The target is a BolA family transcriptional regulator from Pseudomonadota: MIQDIIKQRLAFLEPSHISLKDLSDLHKGHTGNTGGGHFDLEITSSHFLGKSTIMRHRLVYDALKDLIPEKIHALSIKADLP

The starting design is an 89-residue minibinder: NNETSDEAYERSFRIAKDVFEEHGLEFDPDKTDGNILLLAFLAREAYMDGDLEKFARYRKQALEILTEKTGDEEKAEEVLDVALERMKQ

Predicted complex (target, then binder):
């Protein structure tokens, strides 16, 4: 459910590859009380062309910012060019 | 100063990394530290817009995550506020 919302929010990047894994169970004993999940995102998009790693991450975070931290407590991002 | 929003975000990243390291904390943008950076940057932008309510909200959210990371709210507040002060420049 939240994973579908995340993927929908990132559709503007027209990803050639997108993989989202919910890692919340692996971090259950170490997450805060926010209830947000831990996710590992891999995304490949031509929209990252000419952007540093941190600016690619910003594109992703900006699309998801209203979900942080209550729905997304931690998000690991691997953002590649095709 | 004619700094773009992208330039301000990159500078904010360098500031957060430096401040964390000055206080003995690792900064890894691929983890919860990236969430802290985003929230701190949004607080900085709200402050620059004069929106003190949004500033306080984003600061509180960043502080909650950083407190979890440090296990010490007083340390977390010091680290976050030093970073925010530098980001406002």
């Amino acid at each position: 459910m939240i994973q579908d919302i995340i993927k929908q929010r990132l559709a503007f990047l027209e990803p050639s590859h997108i993989s989202l894994k919910d890692l919340s169970d692996l971090h259950k004993g170490h997450t805060g009380n926010t209830g947000g999940g831990h996710f590992d995102l891999e995304i490949t998009s031509s929209h990252f062309l000419g952007k540093s790693t941190i600016m690619r991450h910003r594109l992703v975070y900006d699309a998801l910012k209203d979900l942080i931290p209550e729905k997304i407590h931690a998000l690991s991002i691997k953002a590649d060019l095709p | 100063n004619n700094e773009t929003s992208d330039e301000a975000y990159e500078r904010s990243f360098r500031i957060a990394k430096d401040v964390f390291e000055e206080h003995g904390l690792e900064f890894d943008p691929d983890k919860t530290d990236g969430n802290i950076l985003l929230l701190a940057f949004l607080a900085r932008e709200a402050y620059m817009d004069g929106d003190l309510e949004k500033f306080a909200r984003y600061r509180k959210q960043a502080l909650e995550i950083l407190t979890e990371k440090t296990g010490d709210e007083e340390k977390a507040e010091e680290v976050l506020d030093v970073a925010l002060e530098r980001m406002k420049q």

The site has a helical part, where the target's hydrophobic I54, M55 and Y61 lie among H57, R58, D62 and K65. It continues through loop residues I68, P69 and H73 to a strand running from A74 to K78. All structures and effects on binding described here are computed rather than measured. Each trial makes one mutation in the baseline, the best binder design so far.

## Trial 1: N35E

Binder N35, in helix 2, hydrogen-bonds to the backbone of target H73. With glutamate here, the design ranks about the same, and the baseline stands. E35 rests against target Y61 and A74 and bonds to Y61 through its own backbone. These contacts may simply offset the lost bond to H73.

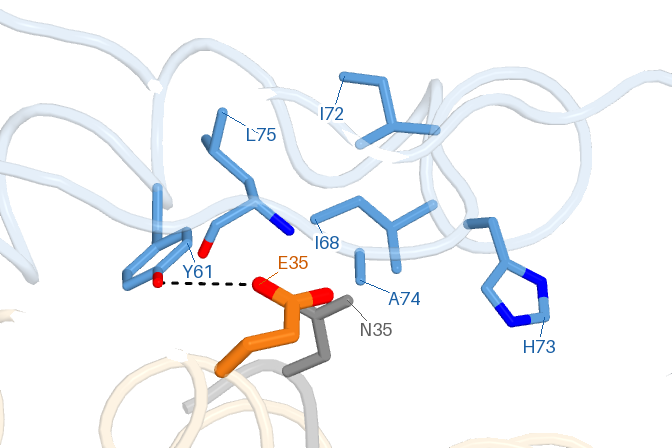
N35E, with the old side chain gray, the new one orange, and target residues including Y61, H73 and A74 blue. Each close-up shows one of several predicted models, with close polar atoms joined by dashes; the text counts only contacts that most of the models share.

## Trial 2: D6F

In helix 1, binder D6 lies against target M55 and forms a salt bridge with R58. D6F is predicted to be harmful and is dropped. The variant cannot be placed reliably on the target, so its contacts are unknown, but losing the charge pair is a plausible cause.

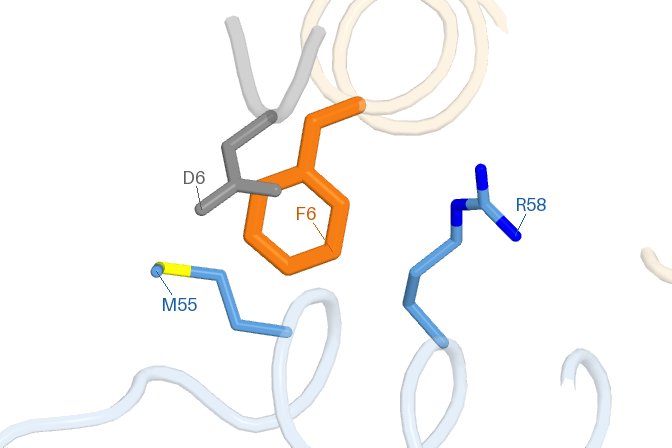
D6F beside target M55 and R58.

## Trial 3: L38M

Binder L38, in helix 2, touches target Y61. With methionine, the modelled interaction gets stronger, and L38M enters the baseline. M38 keeps Y61 and also reaches target I68, probably because its chain is longer and more flexible. Elsewhere, binder P29 meets target T53, and binder Q61 gains hydrogen bonds to target H73.

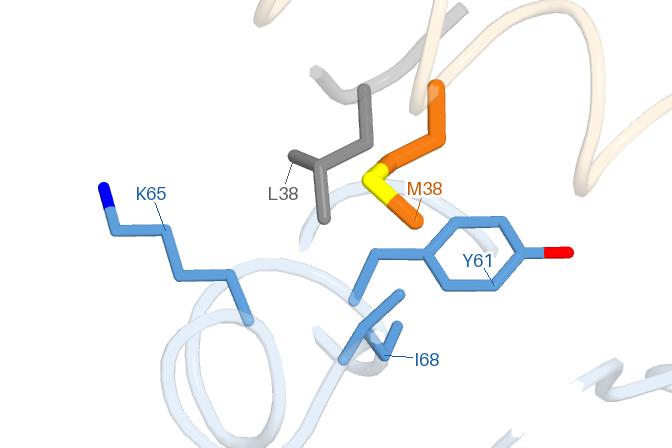
L38M among target Y61, K65 and I68.

## Trial 4: S5Y

Binder S5, in helix 1, hydrogen-bonds to target R58 through both backbone and side chain. The tyrosine variant ranks lower, so serine stays. Y5 only leans on R58, and binder P29 loses target T53, although binder D30 and N35 gain contacts. A small polar side chain seems to suit this arginine better than a bulky ring.

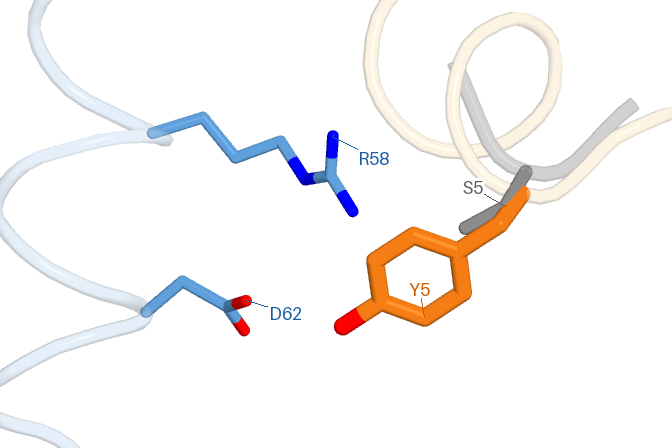
S5Y with target R58 and D62.

## Trial 5: I65H

In helix 3, binder I65 sits against target A74. Histidine is predicted to be harmless but brings no advantage, and it is not kept. H65 retains A74 and bonds to the backbone of target H73, while binder Q61 loses its bond to that backbone. The exchange appears to be even.

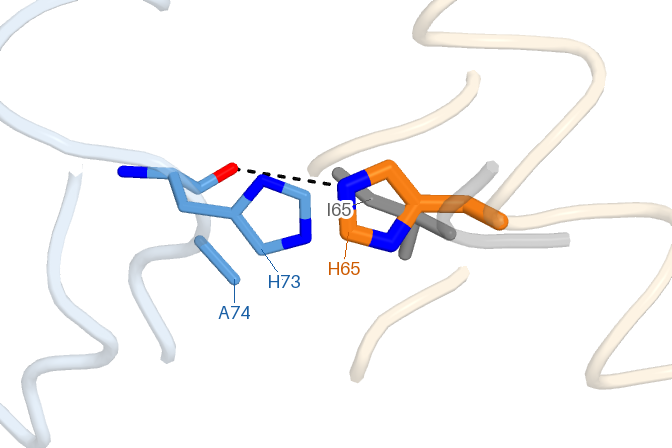
I65H next to target H73 and A74.

## Trial 6: D30T

Binder loop residue D30 hydrogen-bonds to target H57. D30T leaves the ranking essentially unchanged, and the baseline keeps aspartate. T30 only grazes target H57, S76 and I77, which suggests that the original bond contributes little.

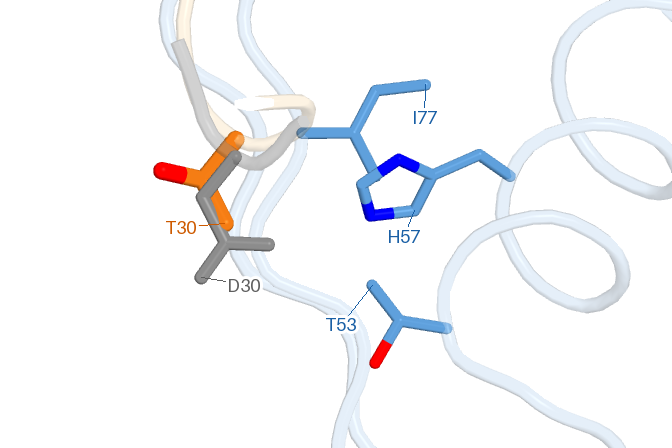
D30T near target T53, H57 and I77.

## Trial 7: Y9V

Binder Y9, in helix 1, lies across target I54 and R58. The valine variant is expected to be a weaker binder and is set aside. V9 still touches both and adds target M55, but contacts shift elsewhere: among other changes, binder P29 loses target I54 and binder D30 loses its bond to H57. Valine may leave space that the ring fills, making the binder settle differently. Touching more residues need not mean fitting better.

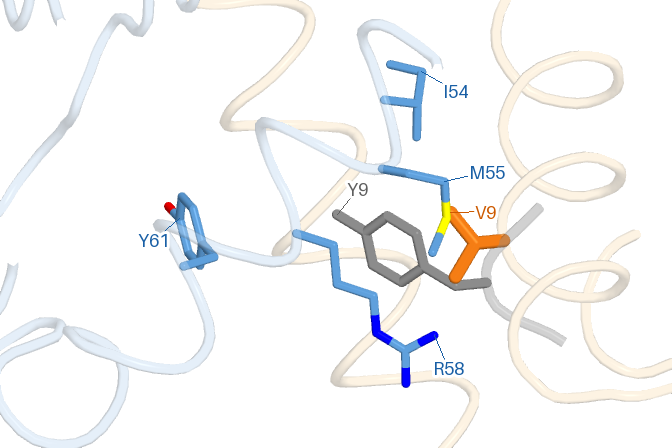
Y9V with target I54, M55, R58 and Y61.

## Trial 8: F13L

One turn further along helix 1, binder F13 contacts target I54. Leucine brings a predicted loss, so F13 remains. L13 still meets I54, yet binder E10, P29 and N35 lose their packing with target M55, T53 and L75, respectively. The larger aromatic side chain may help seat the surrounding interface.

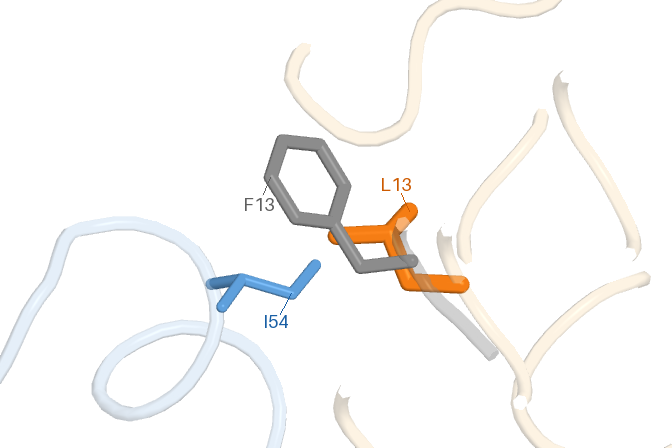
F13L beside target I54.

## Trial 9: E68G

Binder E68, in helix 3, rests against target H30. With glycine, the modelled interaction gets weaker, and the mutation is discarded. G68 hardly reaches H30, and binder I65 loses target A74. Removing the side chain probably costs useful contact, and glycine may also loosen the helix.

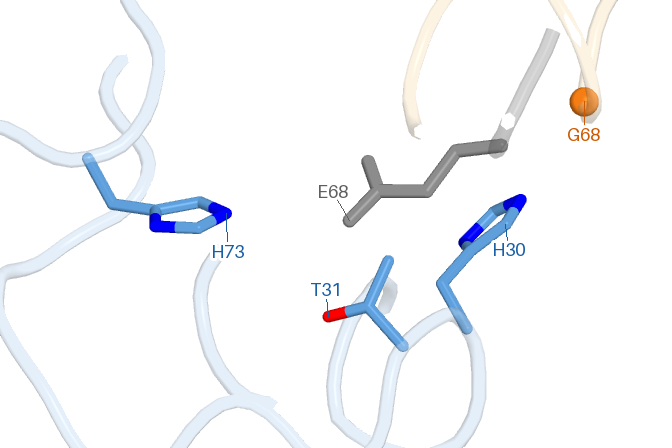
E68G near target H30, T31 and H73.

## Trial 10: N35Q

In the current baseline, binder N35 touches target A74 and L75, hydrogen-bonds to the L75 backbone, and uses its own backbone to bond to target Y61. N35Q gives a large predicted gain and is carried forward.

Q35 keeps the Y61 bond, lies against Y61 and A74, and bonds to the backbones of both target H73 and L75. Binder E10 gains a bond to target S52, and binder I65 and E68 now meet H73, while binder Q61 loses its bonds there and I65 leaves A74. The extra methylene probably lets the amide span the two backbone sites. Glutamate is equally long but gives no predicted gain in the starting design, which points to the amide's ability to donate hydrogen bonds.

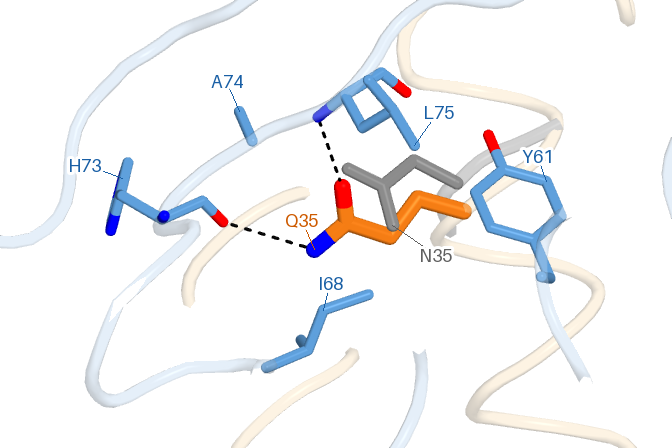
N35Q among target Y61, H73, A74 and L75.

## Trial 11: E68Y

Binder E68 now touches target H73 and hydrogen-bonds to it. The tyrosine variant ranks far lower and is rejected. Y68 instead bonds to target H27 and lies among H27, H30 and H38, while binder I65 loses target H73 and binder E10 loses its bond to S52. The new contacts apparently cannot replace the old. With glycine also unfavorable, glutamate's reach and charge seem suited to this histidine-rich patch.

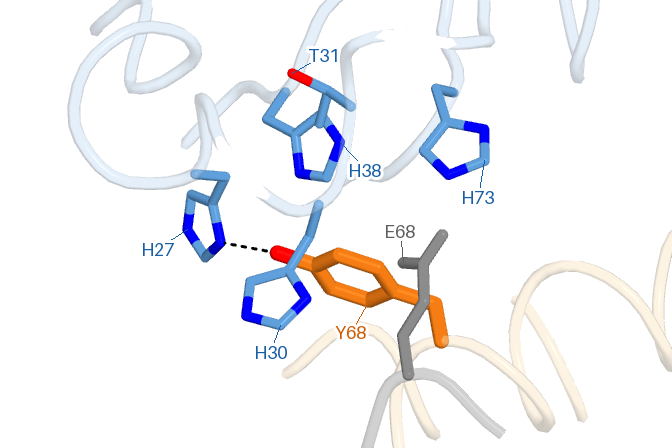
E68Y with target H27, H30, H38 and H73.

## Trial 12: E10N

Binder E10, in helix 1, bonds to target S52 and touches M55. Asparagine is predicted to be neutral, leaving the baseline as it is. The shorter N10 merely brushes target S52, I54 and M55, so glutamate's contacts here appear dispensable.

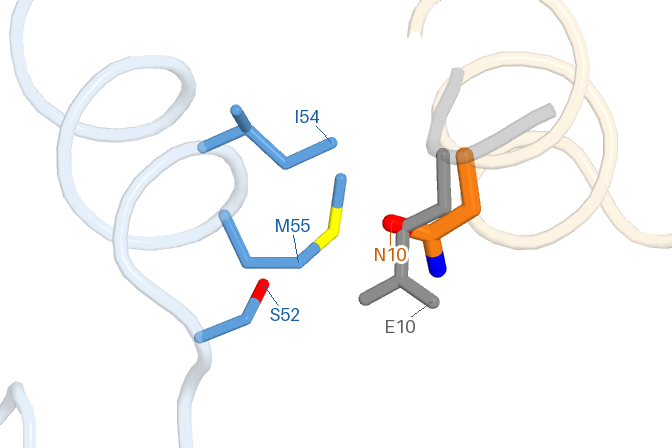
E10N near target S52, I54 and M55.

## Trial 13: L42F

In helix 2, binder L42 makes only glancing contact with target K65. L42F is predicted to be very harmful, and leucine stays. F42 does settle against K65, and binder Q61 regains a bond to the target H73 backbone. However, binder L37, E10 and I65 lose contacts with target I54, S52 and H73, respectively. The bulky ring may push the binder out of position.

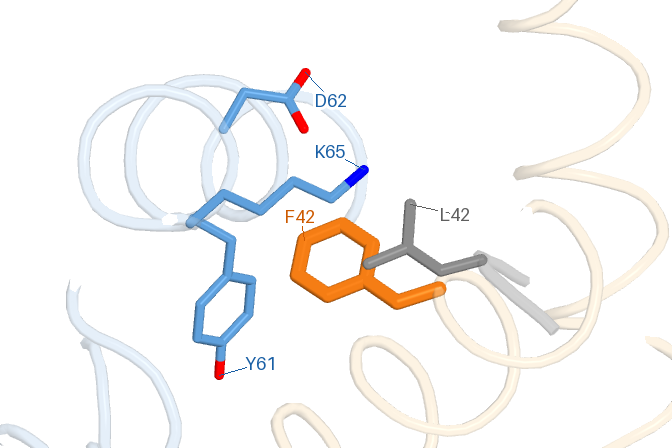
L42F beside target Y61, D62 and K65.

## Trial 14: L37V

Binder L37, also in helix 2, presses against target I54. With valine, the modelled interaction gets much weaker, so L37 is retained. V37 has no consistent contact with the target. It is probably too short to reach I54, and its branching near the backbone is less suited to a helix.

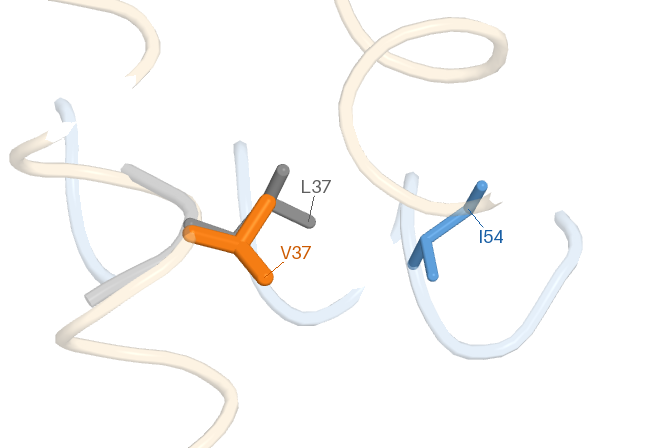
L37V with target I54.

## Trial 15: D6I

Binder D6 still touches target M55 and pairs with R58. Isoleucine causes a large predicted loss and is not adopted. As with phenylalanine, no reliable bound arrangement emerges. Two differently shaped hydrophobic residues both rank lower, suggesting that the negative charge facing R58 is what matters.

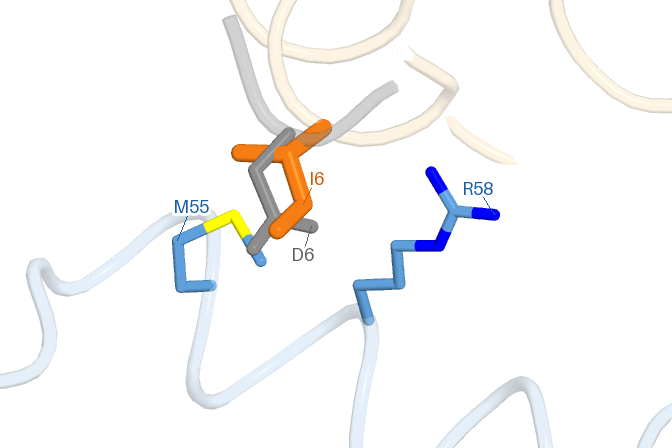
D6I next to target M55 and R58.

## Trial 16: M38Y

In this baseline, binder M38 contacts target Y61. The tyrosine variant is expected to be a stronger binder and becomes the baseline. Y38 lies against target R58, Y61 and D62 and hydrogen-bonds to D62. Binder E10 and L42 gain packing with target I54 and K65, respectively, though binder S5 loses its backbone bond to R58. From leucine to methionine to tyrosine, greater reach seems to help, with the hydroxyl likely adding a polar anchor.

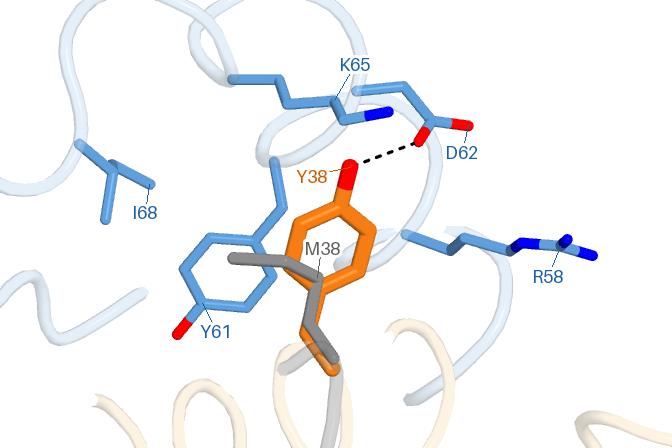
M38Y among target R58, Y61, D62 and K65.

## What the target wants

The best design overall carries N35Q and L38Y, the latter by way of methionine, and ranks far higher than the start: NNETSDEAYERSFRIAKDVFEEHGLEFDPDKTDGQILYLAFLAREAYMDGDLEKFARYRKQALEILTEKTGDEEKAEEVLDVALERMKQ

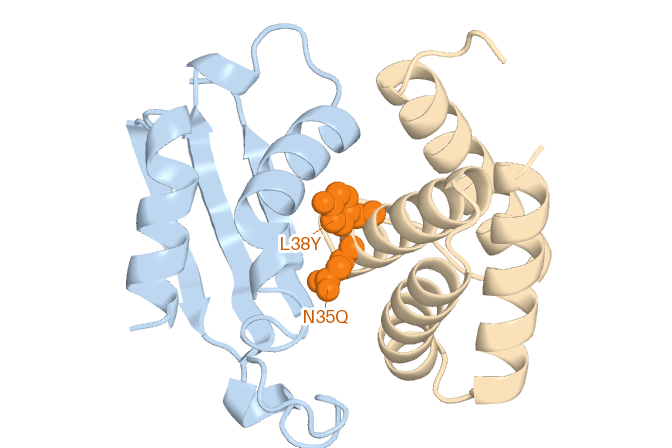
The final complex, with the target pale blue, the binder pale orange, and side chains that differ from the start as orange spheres.

The predictions favor substantial hydrophobic side chains around target I54: aromatic rings at binder positions 9 and 13, and leucine at 37. Facing target R58, they favor a small hydrogen-bonding residue at binder position 5 and a negative charge at 6. Around target Y61, they favor glutamine at binder position 35, whose amide reaches the target backbone at H73 and L75, and tyrosine at 38, which combines packing with a bond to target D62. Glutamate is preferred at binder position 68, beside target H30 and H73. Binder positions 10, 30 and 65 each tolerate the one alternative tried.

The predictions argue against shrinking the side chains around target I54, replacing binder S5 with a bulky ring or D6 with a hydrophobic residue, and putting glycine or tyrosine at binder position 68. The value of added bulk depends on its place: on the same binder helix, an aromatic ring is predicted to be helpful at 38 and very harmful at 42.